# Editing a minibinder against DNA topoisomerase

The binder covers a broad surface of an Actinomycetes DNA topoisomerase (ATP-hydrolyzing), running from an aromatic-rich amino-terminal region across strands, loops and short helices where nonpolar and charged side chains mingle.

Target sequence: MPDEVYSWTVTTHDWTRSVDASHLAQIRERAAVYAQGGLRHLVLEVLAYADDEAAAAGRPGTVVVATGSDGSVSVRDDGRGTDTRRTSGGEIVRKPVMATKDVRFFDHASRQVLADGLPRWGMSVVAALSTTLVHENRRVDGCWRQTYHHGIPAAELVETPGDGTTGATVTFTPDSQVDGDLFLVPSDLTAFNSLRISLEDCQAPSNE

Starting binder: MIEYLKEVQPYLSLDELINLFYFMLAEAQEAFVKENGGSLTPEKRKELYKWKDEIENRFLDMAAAR

Predicted starting complex, target first:
Amino acid sequence: MPDEVYSWTVTTHDWTRSVDASHLAQIRERAAVYAQGGLRHLVLEVLAYADDEAAAAGRPGTVVVATGSDGSVSVRDDGRGTDTRRTSGGEIVRKPVMATKDVRFFDHASRQVLADGLPRWGMSVVAALSTTLVHENRRVDGCWRQTYHHGIPAAELVETPGDGTTGATVTFTPDSQVDGDLFLVPSDLTAFNSLRISLEDCQAPSNE
Amino acid sequence: MIEYLKEVQPYLSLDELINLFYFMLAEAQEAFVKENGGSLTPEKRKELYKWKDEIENRFLDMAAAR
């Protein structure tokens, strides 16, 4: 079992700085590897994340991919939102998925291949290669937003009023190491078993 | 992992506790892959993912009980 092989020794470490900054820096330093698929690949990474969440929830999700005039891309689903817990004191326990290394970085056999023929690495690649990434979590009991710059949380989690819907939205602005306009092909839209994907304000050959 | 986190949590903010857990989780996954020869069989990968889901859920419950 993983607990049995791991030797835990650190109790005096400053965990306010335990975001895996070297992992994020390595991704950016090796952009020739991680950004080779351009913006299309980063969107496929976010869609794969949404597909996992929908599969875990046991129901299909509807996802809208949209581009902003500022060069951002938004991937919005209509799920129940990401599992978020509240302490008795009102604090929010949330998963820092954007800043942590995924098992795909340790285990070659765990890497799936996305519709563009490139390996899936996980959300930390999207975050590390984005000047800004905003994760919005909309649930029946609250809505929250976390902003990241190159994968580092930029501010504390913000509770927001919501819009009467549930689900998650990832909005990211890729940095200059990521080439290309968003260009999804029909096979990208059918590559995810748990999702129905729509495009808004995007350049797509089958819909344009 | 969880019992240790229960012991140290009074000395950590919630954000520090969450960061510690996810650091430990990544380290435990890496150690497990290394002990299994650097590449997991499908059976070992299923074991790892099942363990990851269980331990994460227990952590979230523990953190929410603060």

These binders were never made or assayed, so structures and outcomes alike are computed. Each candidate edits the reference, the best binder so far, and is compared with it.

## Leucine 48 to alanine, leucine 60 to valine

Q: What comes of shortening two side chains in helix 3?

A: Predicted affinity is lower. In the reference, binder Leu48 rests on target Pro2, and binder Leu60 on target Arg85. Shorter side chains may fail to reach these partners, but the candidate's placement is uncertain.

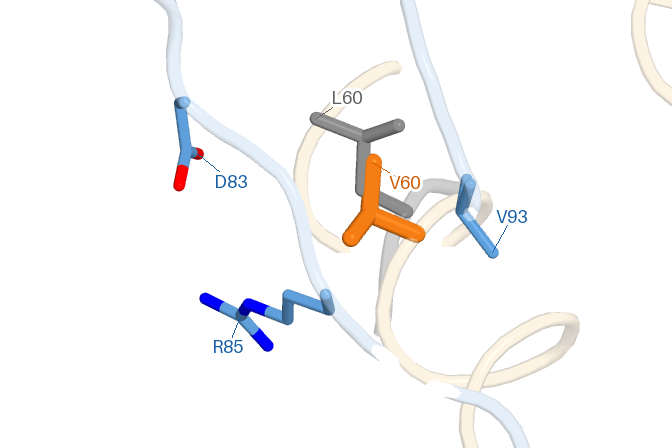
Leucine 60 to valine, with the old side chain gray, the new one orange, and target Asp83, Arg85 and Val93 blue. The close-ups each come from a single predicted structure, whose polar contacts are dashed; the text follows the consensus of the predictions, so the two can differ.

## Glutamate 16 to histidine

Q: Does replacing this acid in helix 2 matter?

A: Predicted affinity is about the same, and the reference stays. Binder Glu16 lies against target Trp15 and Thr16. The histidine cannot be placed reliably, but the negative charge seems dispensable.

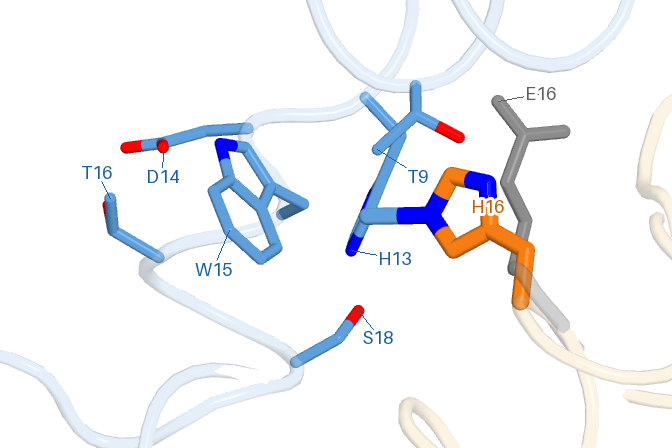
Glutamate 16 to histidine, with target His13, Asp14, Trp15 and Thr16.

## Glutamate 56 to valine, arginine 66 to leucine

Q: What if two charged residues become nonpolar?

A: The candidate is a poorer predicted binder, with no dependable pose. Binder Glu56 in helix 3 forms a salt bridge to target Lys95, which valine cannot do. The binder's terminal Arg66 hydrogen-bonds to target Ser88 through its backbone, as leucine still could. Either edit may be responsible.

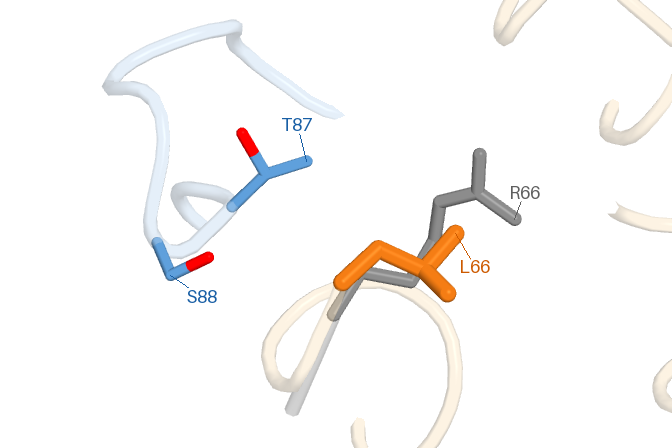
Arginine 66 to leucine, with target Thr87 and Ser88.

## Phenylalanine 23 to serine, alanine 28 to isoleucine

Q: How does redistributing bulk along helix 2 fare?

A: Predicted affinity is essentially unchanged, so neither edit is kept. Binder Phe23 meets target Trp15, and binder Ala28 meets target Pro2 and Tyr6. A loss might offset a gain, but the new pose is too uncertain to tell.

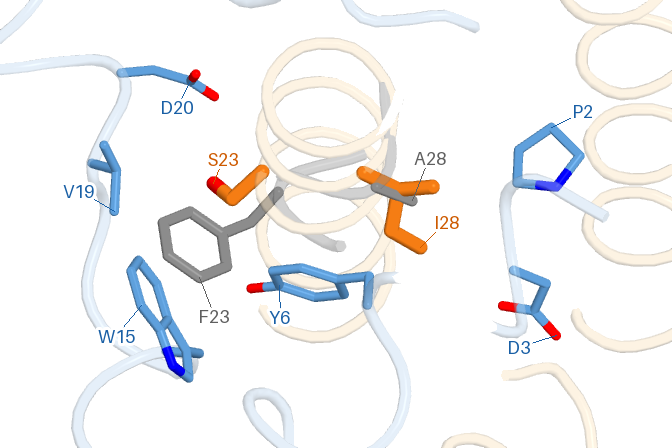
Phenylalanine 23 to serine and alanine 28 to isoleucine, with target Pro2, Tyr6 and Trp15.

## Alanine 26 to valine, leucine 60 to methionine

Q: What do these nonpolar swaps in helices 2 and 3 do?

A: They give a better predicted binder, which becomes the reference. Binder Val26 sits against target Phe106, which alanine only grazes. At binder position 60, leucine contacts target Arg85, while flexible methionine also reaches target Asp83, Thr84, Val93 and Lys95. Fuller packing at either site could explain the gain.

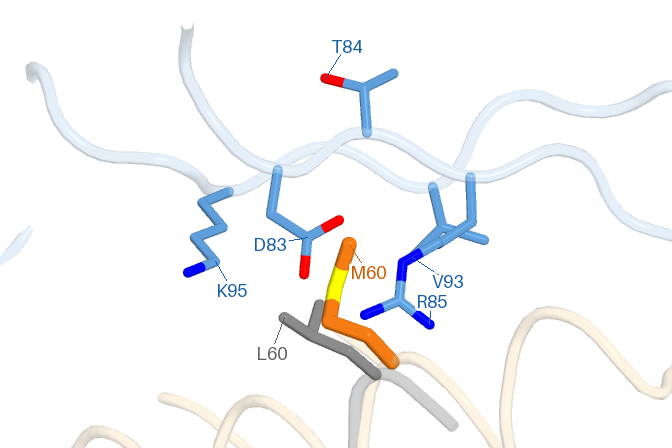
Leucine 60 to methionine, with target Asp83, Thr84, Arg85, Val93 and Lys95.

## Valine 33 to tyrosine

Q: How does an aromatic ring fare late in helix 2?

A: Predicted affinity is lower. Binder Val33 contacts target Phe106 and Asp107, whereas tyrosine contacts target Val103 and Asp107. Binder Leu40 also loses its packing against target Asp107, and binder Asn19 its hydrogen bond to the target Arg17 backbone. The ring may fit awkwardly among its present neighbours.

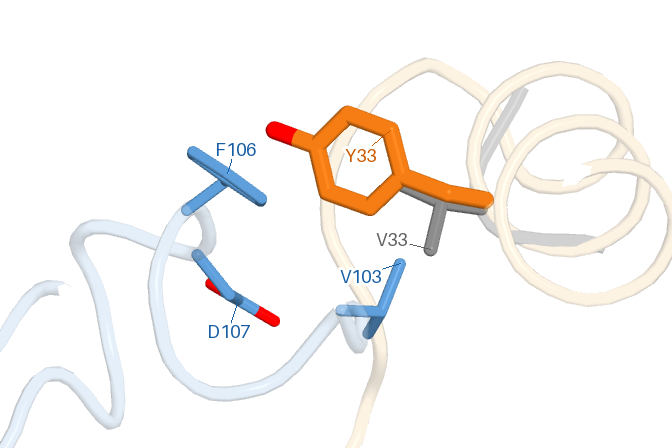
Valine 33 to tyrosine, with the old binder overlaid on the new pose beside target Val103, Phe106 and Asp107.

## Asparagine 57 to tyrosine, alanine 63 to tyrosine

Q: What follows from adding two tyrosines to helix 3?

A: The result is a far poorer predicted binder. Binder Asn57 hydrogen-bonds to target Arg85, and binder Ala63 lies on target Val93. Large rings may crowd these strands, though no reliable pose confirms it.

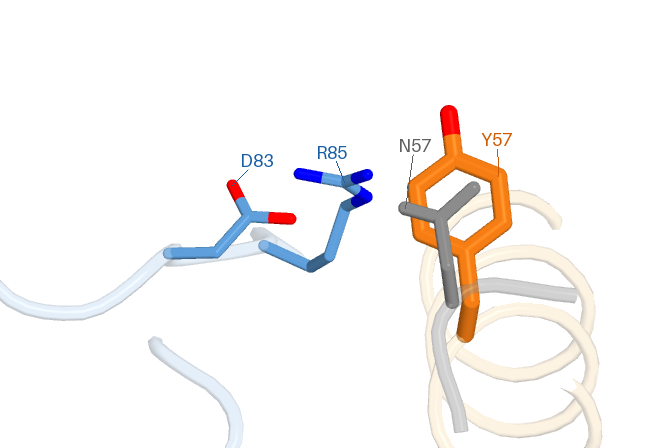
Asparagine 57 to tyrosine, with target Asp83 and Arg85.

## Methionine 24 to phenylalanine, methionine 60 to tyrosine

Q: What if two methionines become aromatic?

A: Predicted affinity comes out lower, and the pose is unresolved. Binder Met24 in helix 2 only brushes target Tyr6, while binder Met60 spreads over the surface around target Arg85 and Val93. A rigid ring may follow that surface less well, although neither edit is isolated.

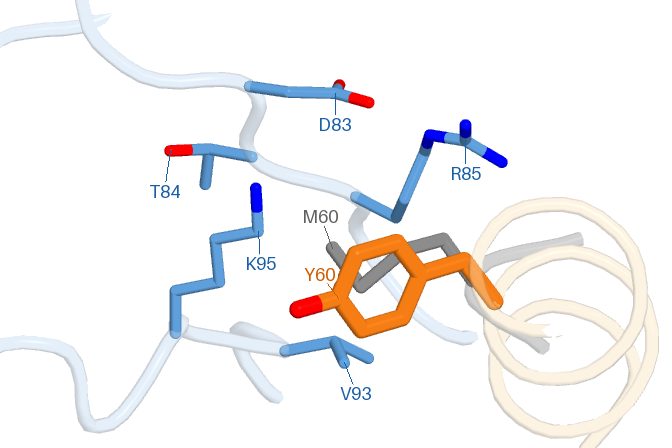
Methionine 60 to tyrosine, with target Asp83, Thr84, Arg85, Val93 and Lys95.

## Aspartate 15 to methionine, valine 33 to histidine

Q: How do these edits at opposite ends of helix 2 fare?

A: They make a poorer predicted binder. Binder Met15, like the aspartate, merely skims the target near its Trp15. Binder His33 keeps valine's partners and adds a hydrogen bond to target Asp107, while binder Glu30 gains a salt bridge to target Lys101. However, binder Val26 leaves target Phe106 and binder Tyr4 leaves target Val10, perhaps outweighing the polar gains.

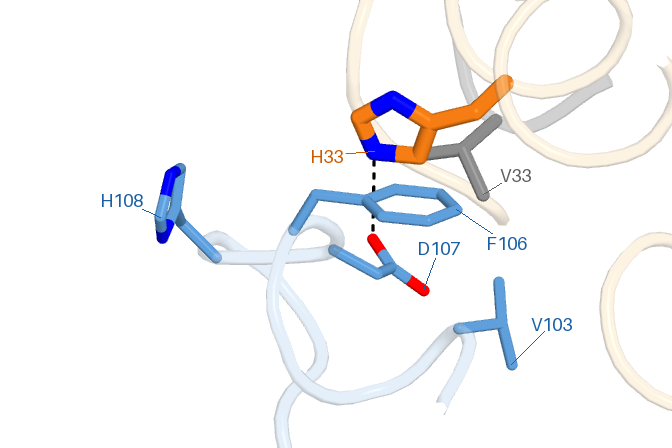
Valine 33 to histidine, with target Val103, Phe106, Asp107 and His108.

## Glutamine 29 to methionine, valine 33 to tyrosine

Q: What happens when these residues, one helical turn apart, change together?

A: Predicted affinity is far higher, and both edits enter the reference. Binder Gln29 scarcely reaches target Val103, but nonpolar methionine settles against target Val103 and Phe106. Binder Tyr33 retains contact with target Phe106 and Asp107 and hydrogen-bonds to the latter. Packing grows elsewhere, though binder Asn19 and Leu40 lose hydrogen bonds.

Tyrosine alone lowers predicted affinity from the same reference, so binder Met29 makes the difference. It may complete a hydrophobic patch that also positions the ring.

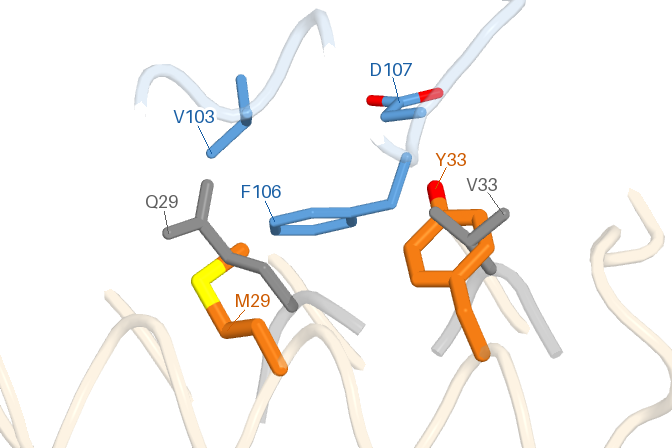
Glutamine 29 to methionine and valine 33 to tyrosine, with target Val103, Phe106 and Asp107.

## Arginine 45 to tyrosine

Q: What does trading a charge for a ring in helix 3 do?

A: It leaves predicted affinity far lower. Binder Arg45 lies against target Asp107 and Ala109, forming a salt bridge with the aspartate. Tyrosine only grazes target Arg104, the binder shifts, and its Met29 parts from target Phe106. The charge pair probably anchors this region.

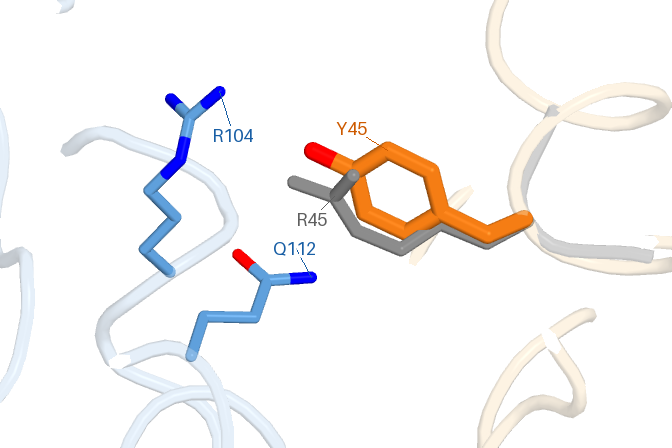
Arginine 45 to tyrosine, with the old binder overlaid on the new pose beside target Arg104 and Gln112.

## Tyrosine 33 to valine, tryptophan 51 to phenylalanine

Q: What if two aromatic side chains shrink?

A: This candidate is a much poorer predicted binder. Binder Val33 still touches target Phe106 and Asp107 but lacks tyrosine's hydrogen bond. In helix 3, binder Trp51 covers target Met1 and Pro2, whereas phenylalanine finds no lasting partner. The pose also moves, and either edit could contribute.

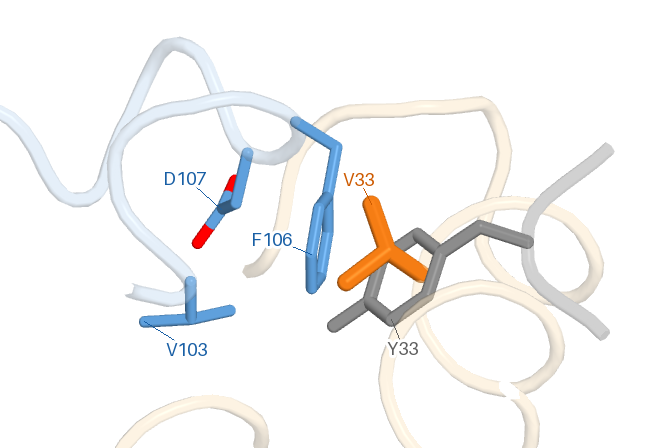
Tyrosine 33 to valine, with target Val103, Phe106 and Asp107.

## Valine 8 to isoleucine, phenylalanine 23 to glycine

Q: How does enlarging one side chain and removing another turn out?

A: Predicted affinity is lower. Binder position 8, in helix 1, has no consistent target contact either way. Binder Phe23 leans on target Asp20, while glycine barely reaches target His13. Since serine here is tolerated in an earlier pairing, glycine's tendency to loosen helices may matter as well as the missing ring. The isoleucine's share is unknown.

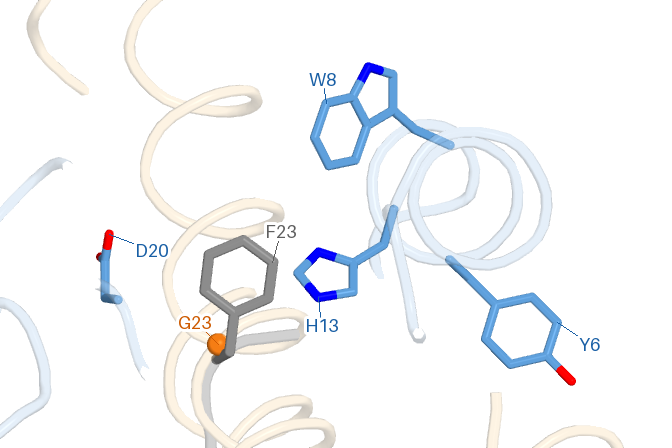
Phenylalanine 23 to glycine, with target Tyr6, Trp8, His13 and Asp20.

## Methionine 24 to isoleucine, valine 26 to tyrosine

Q: What comes of reshaping the middle of helix 2?

A: Predicted affinity is much lower. Binder Met24 rests on target Trp8, and binder Val26 fits against target Lys101 and Phe106. Tyrosine may be too large there, but paired edits and an uncertain pose leave the cause open.

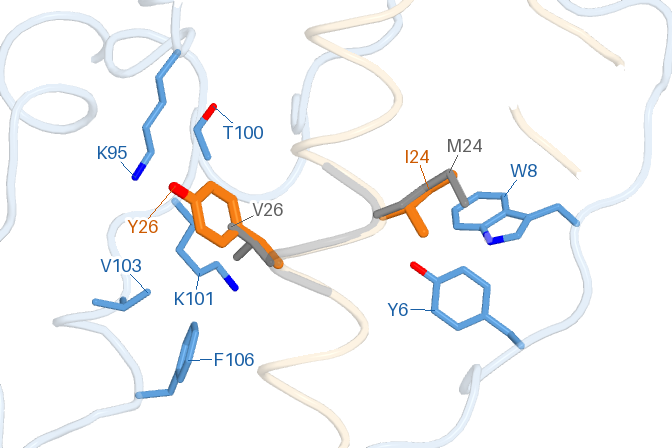
Methionine 24 to isoleucine and valine 26 to tyrosine, overlaid on the reference pose with target Trp8, Lys101 and Phe106.

## Alanine 63 to tyrosine

Q: What does this helix 3 edit do alone?

A: It yields a far poorer predicted binder. In this reference, binder Ala63 lightly touches target Thr87, and tyrosine adds only a glancing contact with target Val93. Binder Ile18, Phe32 and Arg45 lose packing against target Pro96, Met1 and Ala109, respectively. The bulk may disturb how the whole binder sits, consistent with the earlier double-tyrosine candidate.

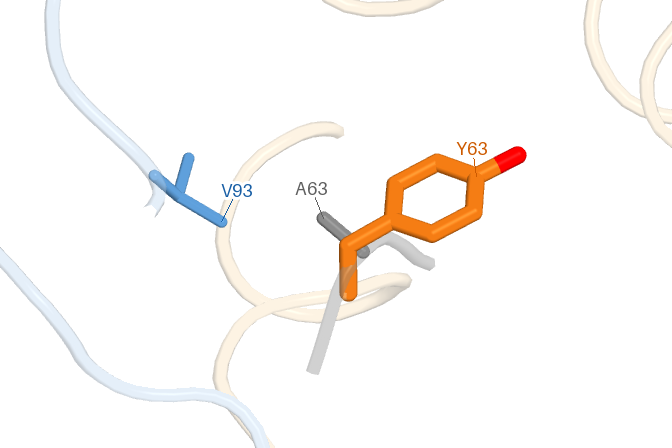
Alanine 63 to tyrosine, with target Val93.

## Aspartate 15 to asparagine

Q: What if this acid in helix 2 becomes an amide?

A: Predicted affinity is higher, and the edit is kept. Binder Asp15 hydrogen-bonds to the target Leu157 backbone but sits near negatively charged target Glu156. Neutral asparagine hydrogen-bonds to target Gln146 instead. It probably relieves repulsion while keeping a polar contact, something the earlier methionine does not supply. Binder Leu20 also gains a backbone hydrogen bond with target Ser18.

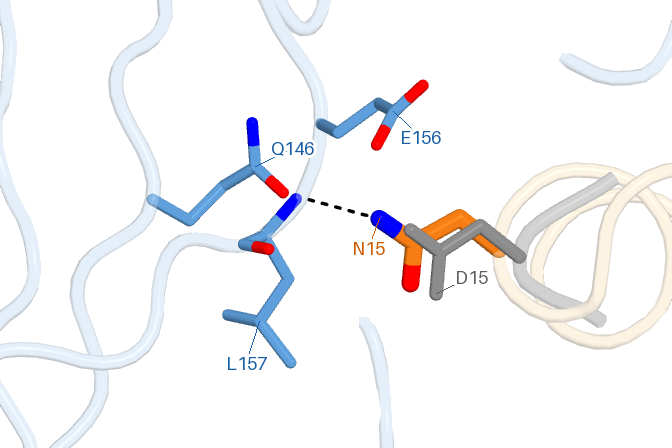
Aspartate 15 to asparagine, with target Gln146, Glu156 and Leu157.

## The resulting design

The best design overall is a far better predicted binder than the start. It carries aspartate 15 to asparagine, alanine 26 to valine, glutamine 29 to methionine, valine 33 to tyrosine and leucine 60 to methionine.

Final binder: MIEYLKEVQPYLSLNELINLFYFMLVEAMEAFYKENGGSLTPEKRKELYKWKDEIENRFMDMAAAR

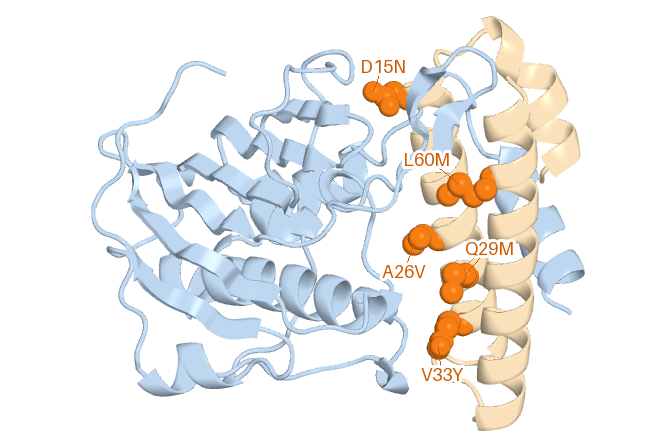
The final complex, with the target pale blue, the binder pale orange and side chains that differ from the start as orange spheres.

## What this target wants

The predictions favor moderately sized nonpolar side chains at binder positions 26 and 29, against target Phe106 and its neighbours, and flexible methionine at binder position 60, over target Arg85 and Val93. They favor surrounding target Asp107 with a positive charge from binder Arg45 and a hydrogen bond from binder Tyr33, provided Met29 accompanies the tyrosine. At binder position 15, they prefer a neutral amide facing target Gln146.

They disfavor tyrosine at binder positions 45 and 63. Less certainly, because the evidence comes from paired edits, they also disfavor tyrosine at binder positions 26 and 60, glycine at 23, and smaller side chains at 48 and 51.